The target was a bacterial GNAT family N-acetyltransferase.

Target sequence: MSELIREANSEDYADVIRVWEASVRATHHFLDPEDITFYKSIIPEALPQVKLFIYESEGHTAGFMGISGNTLDMLFIDPDHRRKGIGSKLFQYAQSTFGISKVDVNEQNQQAVDFYLKTGFVQTGRRATDDFGKTYPILEMTLGTKQ

Starting binder: MLKRPKWLTDEFFEKVKEKAKEFIKRWLKRMRREGKLKVSDEEFERLLRFFYPNIEFIVLSLINKFQLNQI

Predicted complex (target, then binder):
Amino acid sequence: MSELIREANSEDYADVIRVWEASVRATHHFLDPEDITFYKSIIPEALPQVKLFIYESEGHTAGFMGISGNTLDMLFIDPDHRRKGIGSKLFQYAQSTFGISKVDVNEQNQQAVDFYLKTGFVQTGRRATDDFGKTYPILEMTLGTKQ
Amino acid sequence: MLKRPKWLTDEFFEKVKEKAKEFIKRWLKRMRREGKLKVSDEEFERLLRFFYPNIEFIVLSLINKFQLNQI
Repeated sequence: MSELIREANSEDYADVIRVWEASVRATHHFLDPEDITFYKSIIPEALPQVKLFIYESEGHTAGFMGISGNTLDMLFIDPDHRRKGIGSKLFQYAQSTFGISKVDVNEQNQQAVDFYLKTGFVQTGRRATDDFGKTYPILEMTLGTKQ
Repeated sequence: MLKRPKWLTDEFFEKVKEKAKEFIKRWLKRMRREGKLKVSDEEFERLLRFFYPNIEFIVLSLINKFQLNQI
């Protein structure tokens, strides 16, 4: 039995894409199916553009994250492995290794908003996008400042 | 203000623009079929001519609509 965070290689991409789709379909009901089809068409080429880490649990990819410099671009957890602290462990790794202090999150994804609030982030801004007559508010969140 | 993430390189952006054009065309066709967009063929083509020059903004809007750092 092993739990570890490691950098992904190209052999991991298929599992990462499967986890991405499962997570999005479970958590992003506010997106139209055609929107998900669009994102699914670009994600495979986005993966090699980031520093990609996976959380491996008993030989399975249970979650992953993508990082560019000090920006957290991607963080997704397999819905079958939720409530095991995997998101927190991945995020703590990202904070300690890359100094992540800002995230943008869909306001309509309450699970993600709650997660970032619990980890010490506070809302410091808000922006909305108009897309074909729909509004998708984005919360701009910053890690609470100590000194 | 819309942000361009670092993973959206110039080369990749050109590919995403083409996918977004296909997405808009499919979206507009669906709206016509559902009766939500009542336009002639000429008016439909005029809508495409309106959207395509703004394709970079539309791509960034689509990318910003769904934040990839979701739990």

Nothing was tested in the laboratory, and all structures and effects on binding were model predictions.

The predicted effect of F66M on binding, judged against the starting design as the reference, was a reduction. In the binder's C-terminal loop, F66 had packed against target W20, V24, H28, L31, Y39 and F76. The mutant could not be placed reliably, perhaps because flexible methionine fitted this largely aromatic pocket less well in this design.

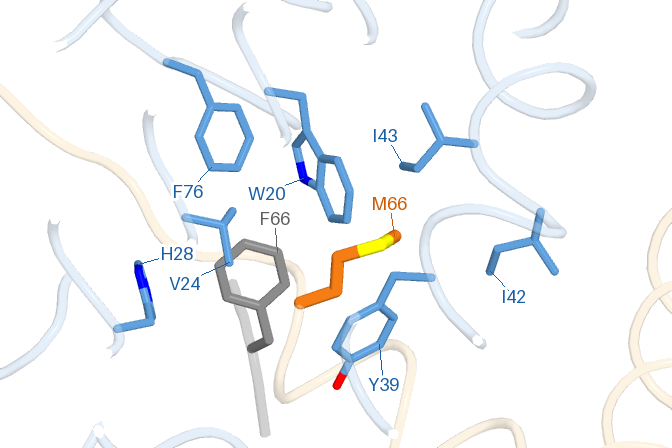
F66M near target W20, H28, Y39 and F76, with the old side chain gray, the new one orange and target residues blue. Only one of the repeated predictions is pictured each time, with dashes for its possible hydrogen bonds; some don't hold up in repeat predictions, and the text doesn't count them.

For the L62A mutant, predicted binding deteriorated sharply. L62, in the binder's third helix, had rested on target F38 and formed a backbone hydrogen bond to Y39. Alanine left the binding mode uncertain, and was probably too short to cover F38.

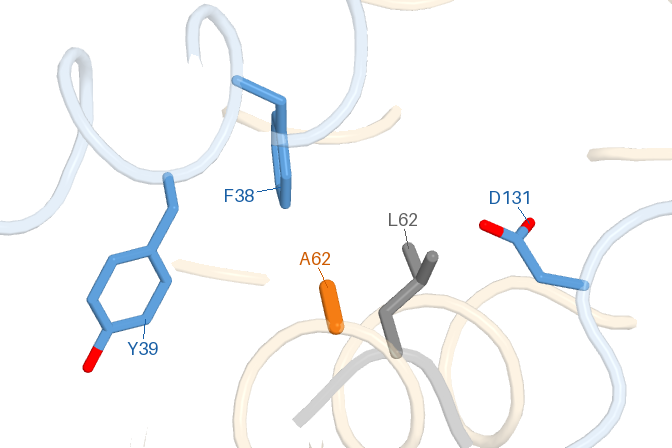
L62A near target F38, Y39 and D131.

With K65F, the computed affinity fell steeply. K65, also in the binder's third helix, had formed salt bridges with target D35 and D131 and lain against Y136. No dependable complex emerged, plausibly because phenylalanine left both carboxylates without their positive partner.

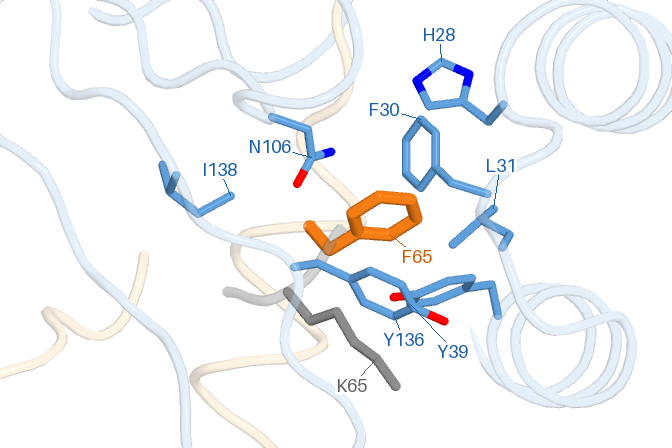
K65F near target L31, N106 and Y136.

The modelled effect of L62W was a reduction in binding. The bulky indole gave no well-defined arrangement to replace leucine's contacts with target F38 and Y39. Together with the alanine result, this suggested a space suited to a medium-sized hydrophobic side chain.

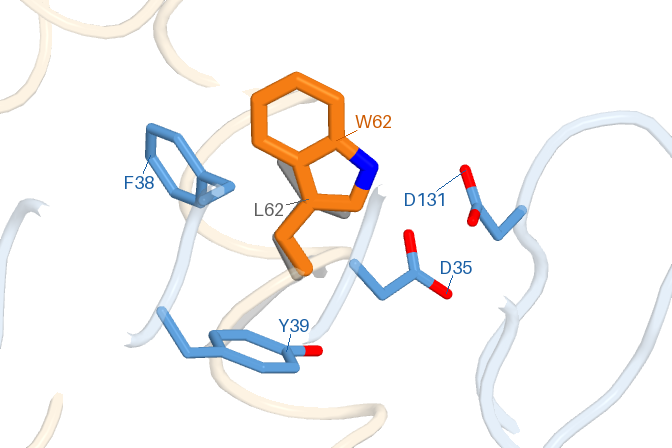
L62W near target D35, F38 and Y39.

For the K19D+L68W mutant, predicted binding improved, and it became the reference. In the binder's first helix, D19 only grazed target S41, against which lysine had packed. In the C-terminal loop, W68 kept leucine's contacts with target I43, M74 and F76 and its backbone pairing with L75, possibly filling that hydrophobic site more fully. Binder W7 gained contacts with target I42 and M74, while binder Q67 lost those with D104, V105 and N106. Neither mutation could be credited alone.

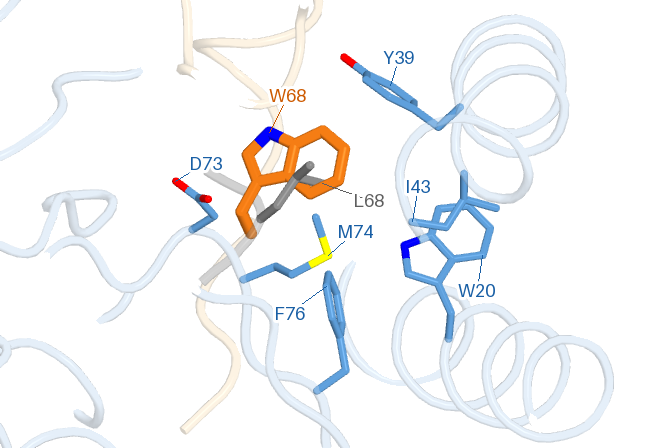
L68W near target I43, M74 and F76.

With K15H+R30M, the expected affinity fell. Both positions lay in the binder's first helix and, before and after mutation, made only marginal contact with target E45 and E34, respectively. Removing positive charge near these glutamates may have mattered, but the contacts offered no clear explanation.

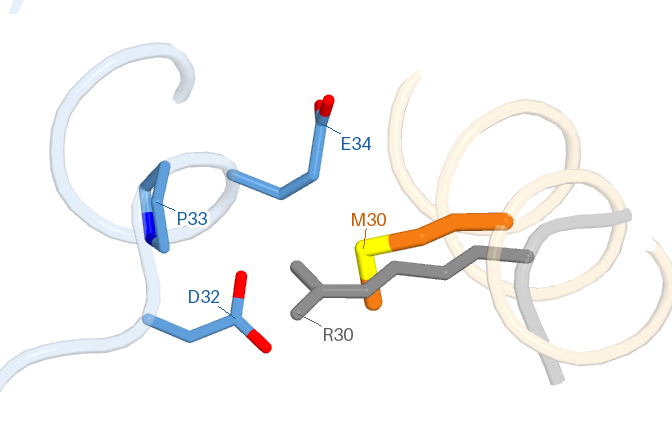
R30M near target D32, P33 and E34.

The computed effect of W27K on binding was a reduction. Like tryptophan, lysine in this first-helix position packed against target F132, and it added salt bridges to D35 and D131. However, binder W7 lost contact with target I42, D73 and M74. The new ion pairs apparently did not make up for that loss or for the missing aromatic surface.

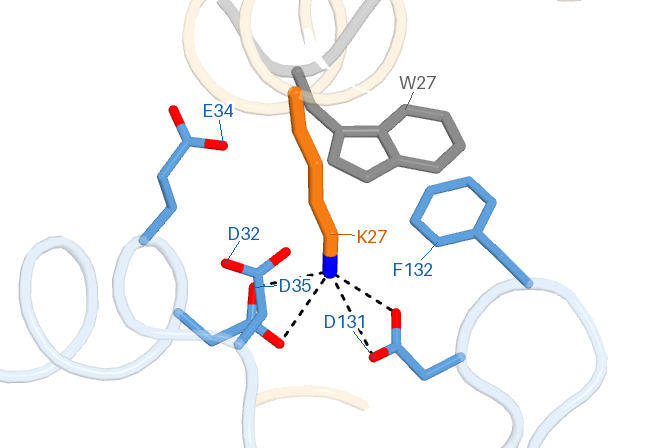
W27K near target D35, D131 and F132.

For the Q70N mutant, modelled binding deteriorated greatly. Near the binder's C-terminus, Q70 had hydrogen-bonded to target T27, packed against T27 and F76, and paired its backbone with L75. Asparagine retained the amide but yielded no credible placement, suggesting that glutamine's extra methylene was needed for reach.

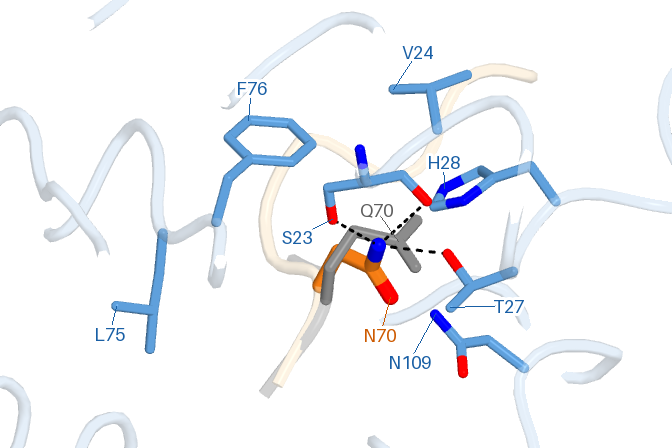
Q70N near target T27, L75 and F76.

With F66Y, the predicted affinity dropped sharply. The reference's F66 had been surrounded by target W20, V24, H28, Y39 and F76, whereas the mutant's position on the target was unresolved. The added hydroxyl may have lacked room or a hydrogen-bonding partner there.

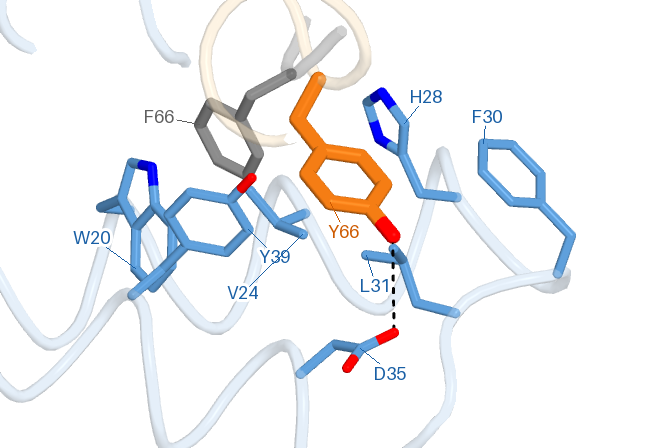
F66Y near target W20, V24, H28 and Y39.

The predicted effect of F23Y on binding was an improvement, and the mutation was carried into the reference. In the binder's first helix, tyrosine preserved phenylalanine's packing against target D35 and F38, added contact with E34 and hydrogen-bonded to D35. Here the hydroxyl had an acceptor within reach, which probably explained the gain. Binder D19 also acquired a hydrogen bond to target S41, and binder R26 came to rest on T37.

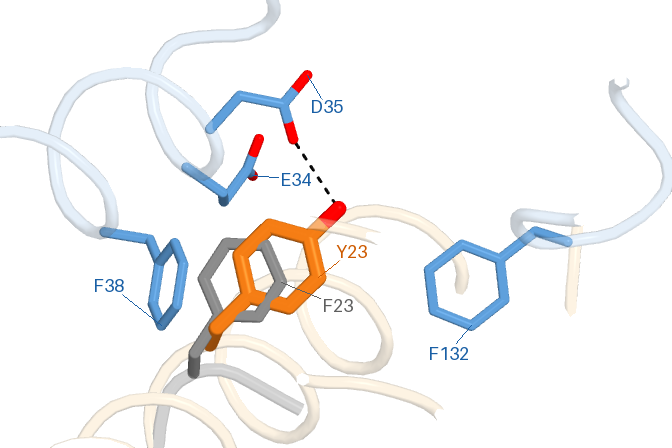
F23Y near target E34, D35 and F38.

For the Q67V mutant, computed binding deteriorated markedly. In the binder's C-terminal loop, Q67 had contacted target H28, N106 and N109, with a backbone hydrogen bond to H28 and another hydrogen bond to N109. Valine packed only against V105 and N106. Although binder Q70 gained hydrogen bonds to target S23 and H28, a short nonpolar side chain seemed ill suited to these polar surroundings.

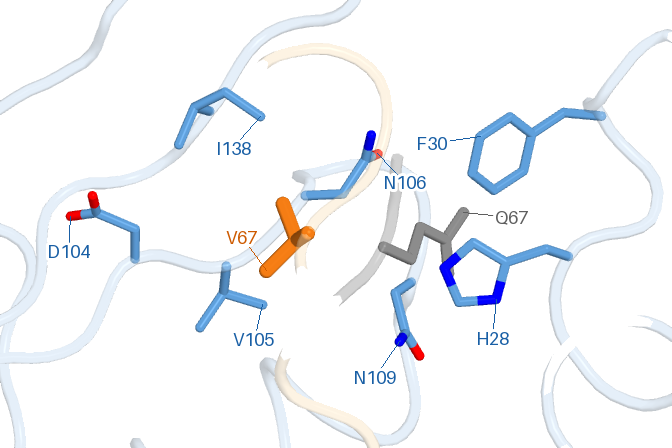
Q67V near target H28, V105, N106 and N109.

With L2D+F12L, the modelled affinity fell substantially. At the binder's N-terminus, L2 had touched target T129, but aspartate found no lasting partner. In the first helix, F12 had spanned target I42, E45 and A46, whereas leucine reached only E45. Both mutations removed nonpolar contact, and either could have been responsible.

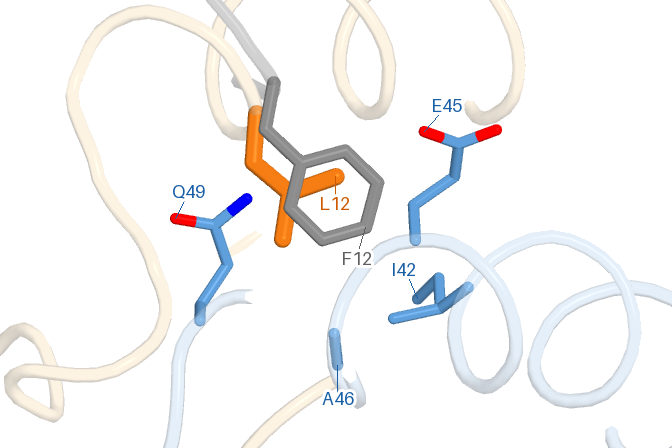
F12L near target I42, E45 and A46.

The expected effect of W68K+I71M on binding was a large reduction. Binder W68 had packed against target M74 and F76, and the terminal I71 against L75, G87, F91, A112, F115 and Y116. The mutant had no trustworthy bound structure. Placing a charge in the hydrophobic site of W68 was a plausible cause, although the methionine's share remained unknown.

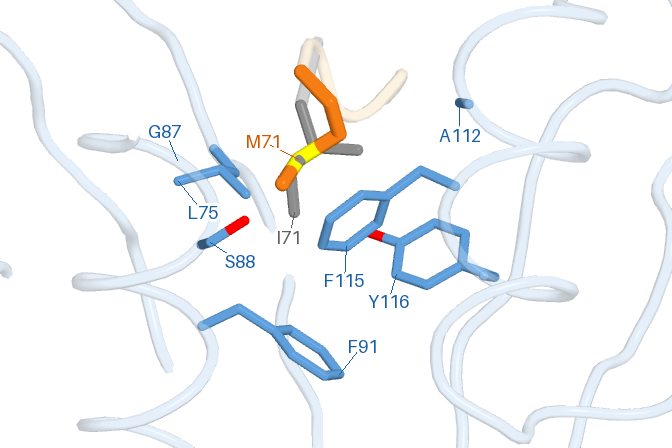
I71M near target L75, F91, F115 and Y116.

For the Y23R+F66R mutant, predicted binding deteriorated severely. Binder Y23 had covered target F38 and hydrogen-bonded to D35, while binder F66 had filled the pocket around target W20 and Y39. No convincing complex remained. Burying arginine in that pocket was probably costly, but this could not be separated from the loss of the tyrosine.

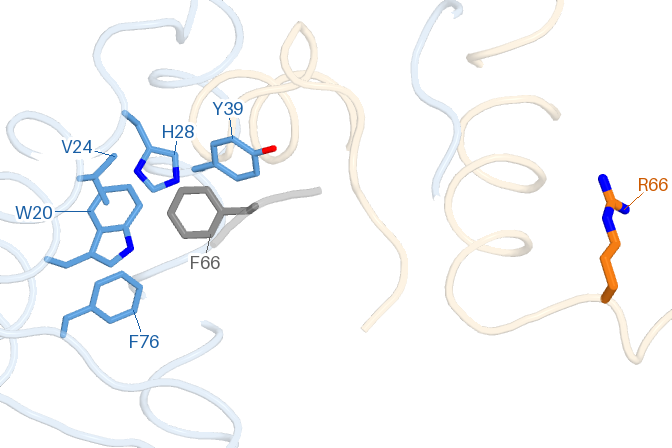
F66R near target W20, H28, Y39 and F76, with the mutant laid onto the earlier design's pose.

With F66M, now added to K19D+F23Y+L68W, the computed affinity rose, and this mutant became the reference. Methionine kept phenylalanine's contacts with target W20, H28 and Y39, gave up V24 and F76, and gained a backbone hydrogen bond to Y39. Binder N64 added a backbone hydrogen bond to target N106, and binder K65 packed against F30 and L31. Since the same mutation had lowered predicted binding in the starting design, its value appeared to depend on context. A flexible side chain may have fitted better near the enlarged W68, though that pairing was not isolated.

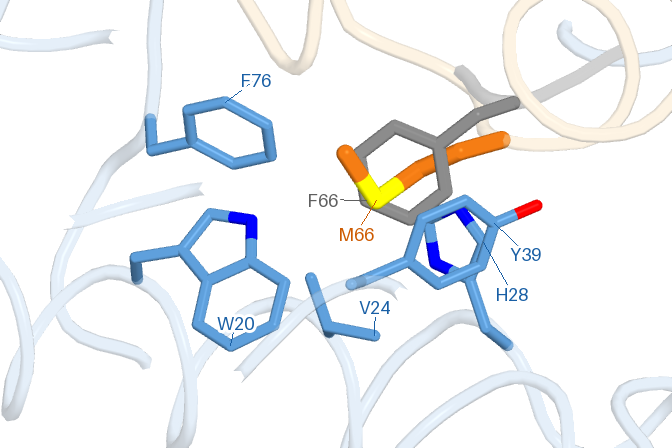
F66M near target W20, H28 and Y39.

The modelled effect of W27N on binding was a reduction. Binder W27 had packed against target E34 and F132, but asparagine reached only E34, and binder R30 lost its salt bridge to target D32. As with lysine, the result suggested that a broad aromatic surface served this position better than a polar group.

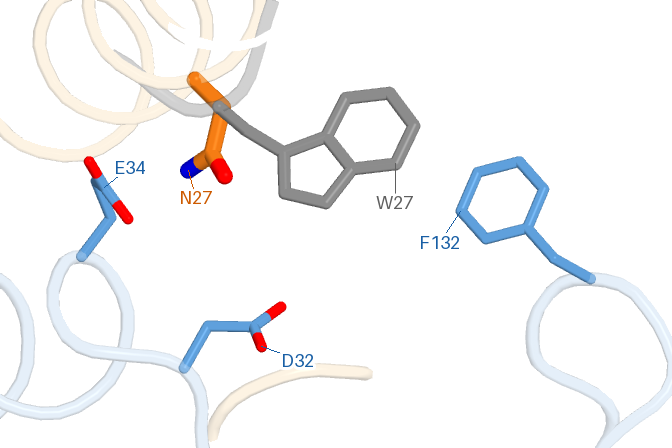
W27N near target D32, E34 and F132.

For the P53A+Q67A mutant, expected binding deteriorated considerably. Binder position 53, in a loop, had no persistent target contact in either form. A67 lost glutamine's contacts with target H28 and F30, and lay against D104, V105 and I138 with a backbone hydrogen bond to N106. Binder D19 also lost its hydrogen bond to target S41. The earlier valine result pointed to the loss of glutamine, but removing proline could also have loosened the binder.

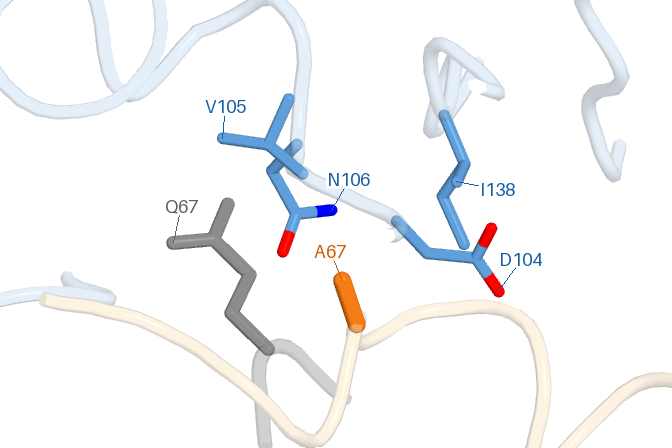
Q67A near target D104, V105, N106 and I138, with the old binder laid onto the new pose.

With I71R, the predicted affinity fell. At the binder's C-terminus, arginine retained isoleucine's contacts with target L75, G87, A112, F115 and Y116 and added a hydrogen bond to S88, but no longer touched F91. One polar bond probably did not repay the cost of placing a charge in so hydrophobic a pocket.

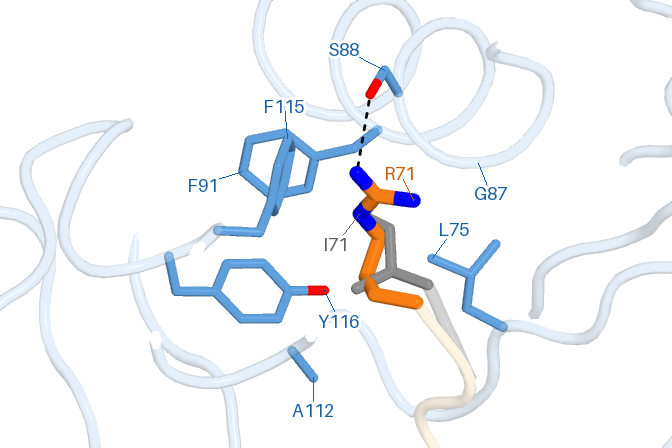
I71R near target L75, S88, F91 and F115.

The best design overall was K19D+F23Y+F66M+L68W. It had a confidently modelled interface and was predicted to bind far better than the starting design.

Final binder: MLKRPKWLTDEFFEKVKEDAKEYIKRWLKRMRREGKLKVSDEEFERLLRFFYPNIEFIVLSLINKMQWNQI

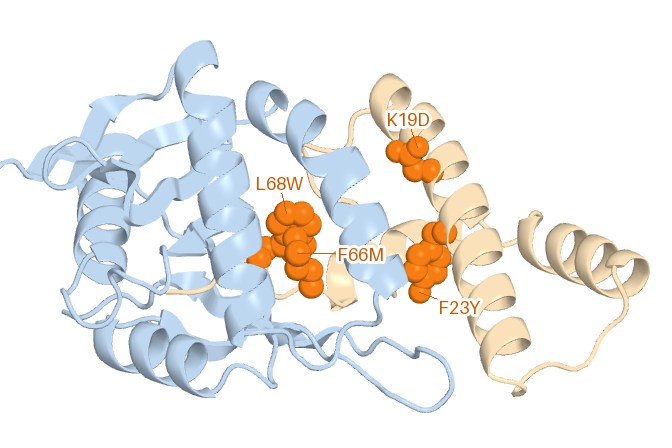
The whole final complex, with the target pale blue, the binder pale orange and the side chains that differ from the start as orange spheres.

Taken together, the predictions favored an interface carried by the binder's first helix and its C-terminal residues. In the latter, they favored medium-sized L62 against target F38, positive K65 between target D35 and D131, and glutamines at binder positions 67 and 70, reaching target H28 and T27. The neighboring pockets suited nonpolar binder residues: methionine at 66 against target W20 and Y39, though only after the other retained mutations; tryptophan at 68 against target M74 and F76, a gain seen only together with K19D; and isoleucine at 71 against target F91 and F115.

Along the first helix, the predictions favored aromatic side chains, with binder Y23 covering target F38 and hydrogen-bonding to D35, binder W27 against target F132 and, less certainly, binder F12 against target I42 and A46. They argued against charges in the hydrophobic pockets, a hydroxyl at binder position 66, a much smaller or larger residue at 62, neutralizing K65, shortening either glutamine, and trading nonpolar packing for an extra salt bridge or hydrogen bond.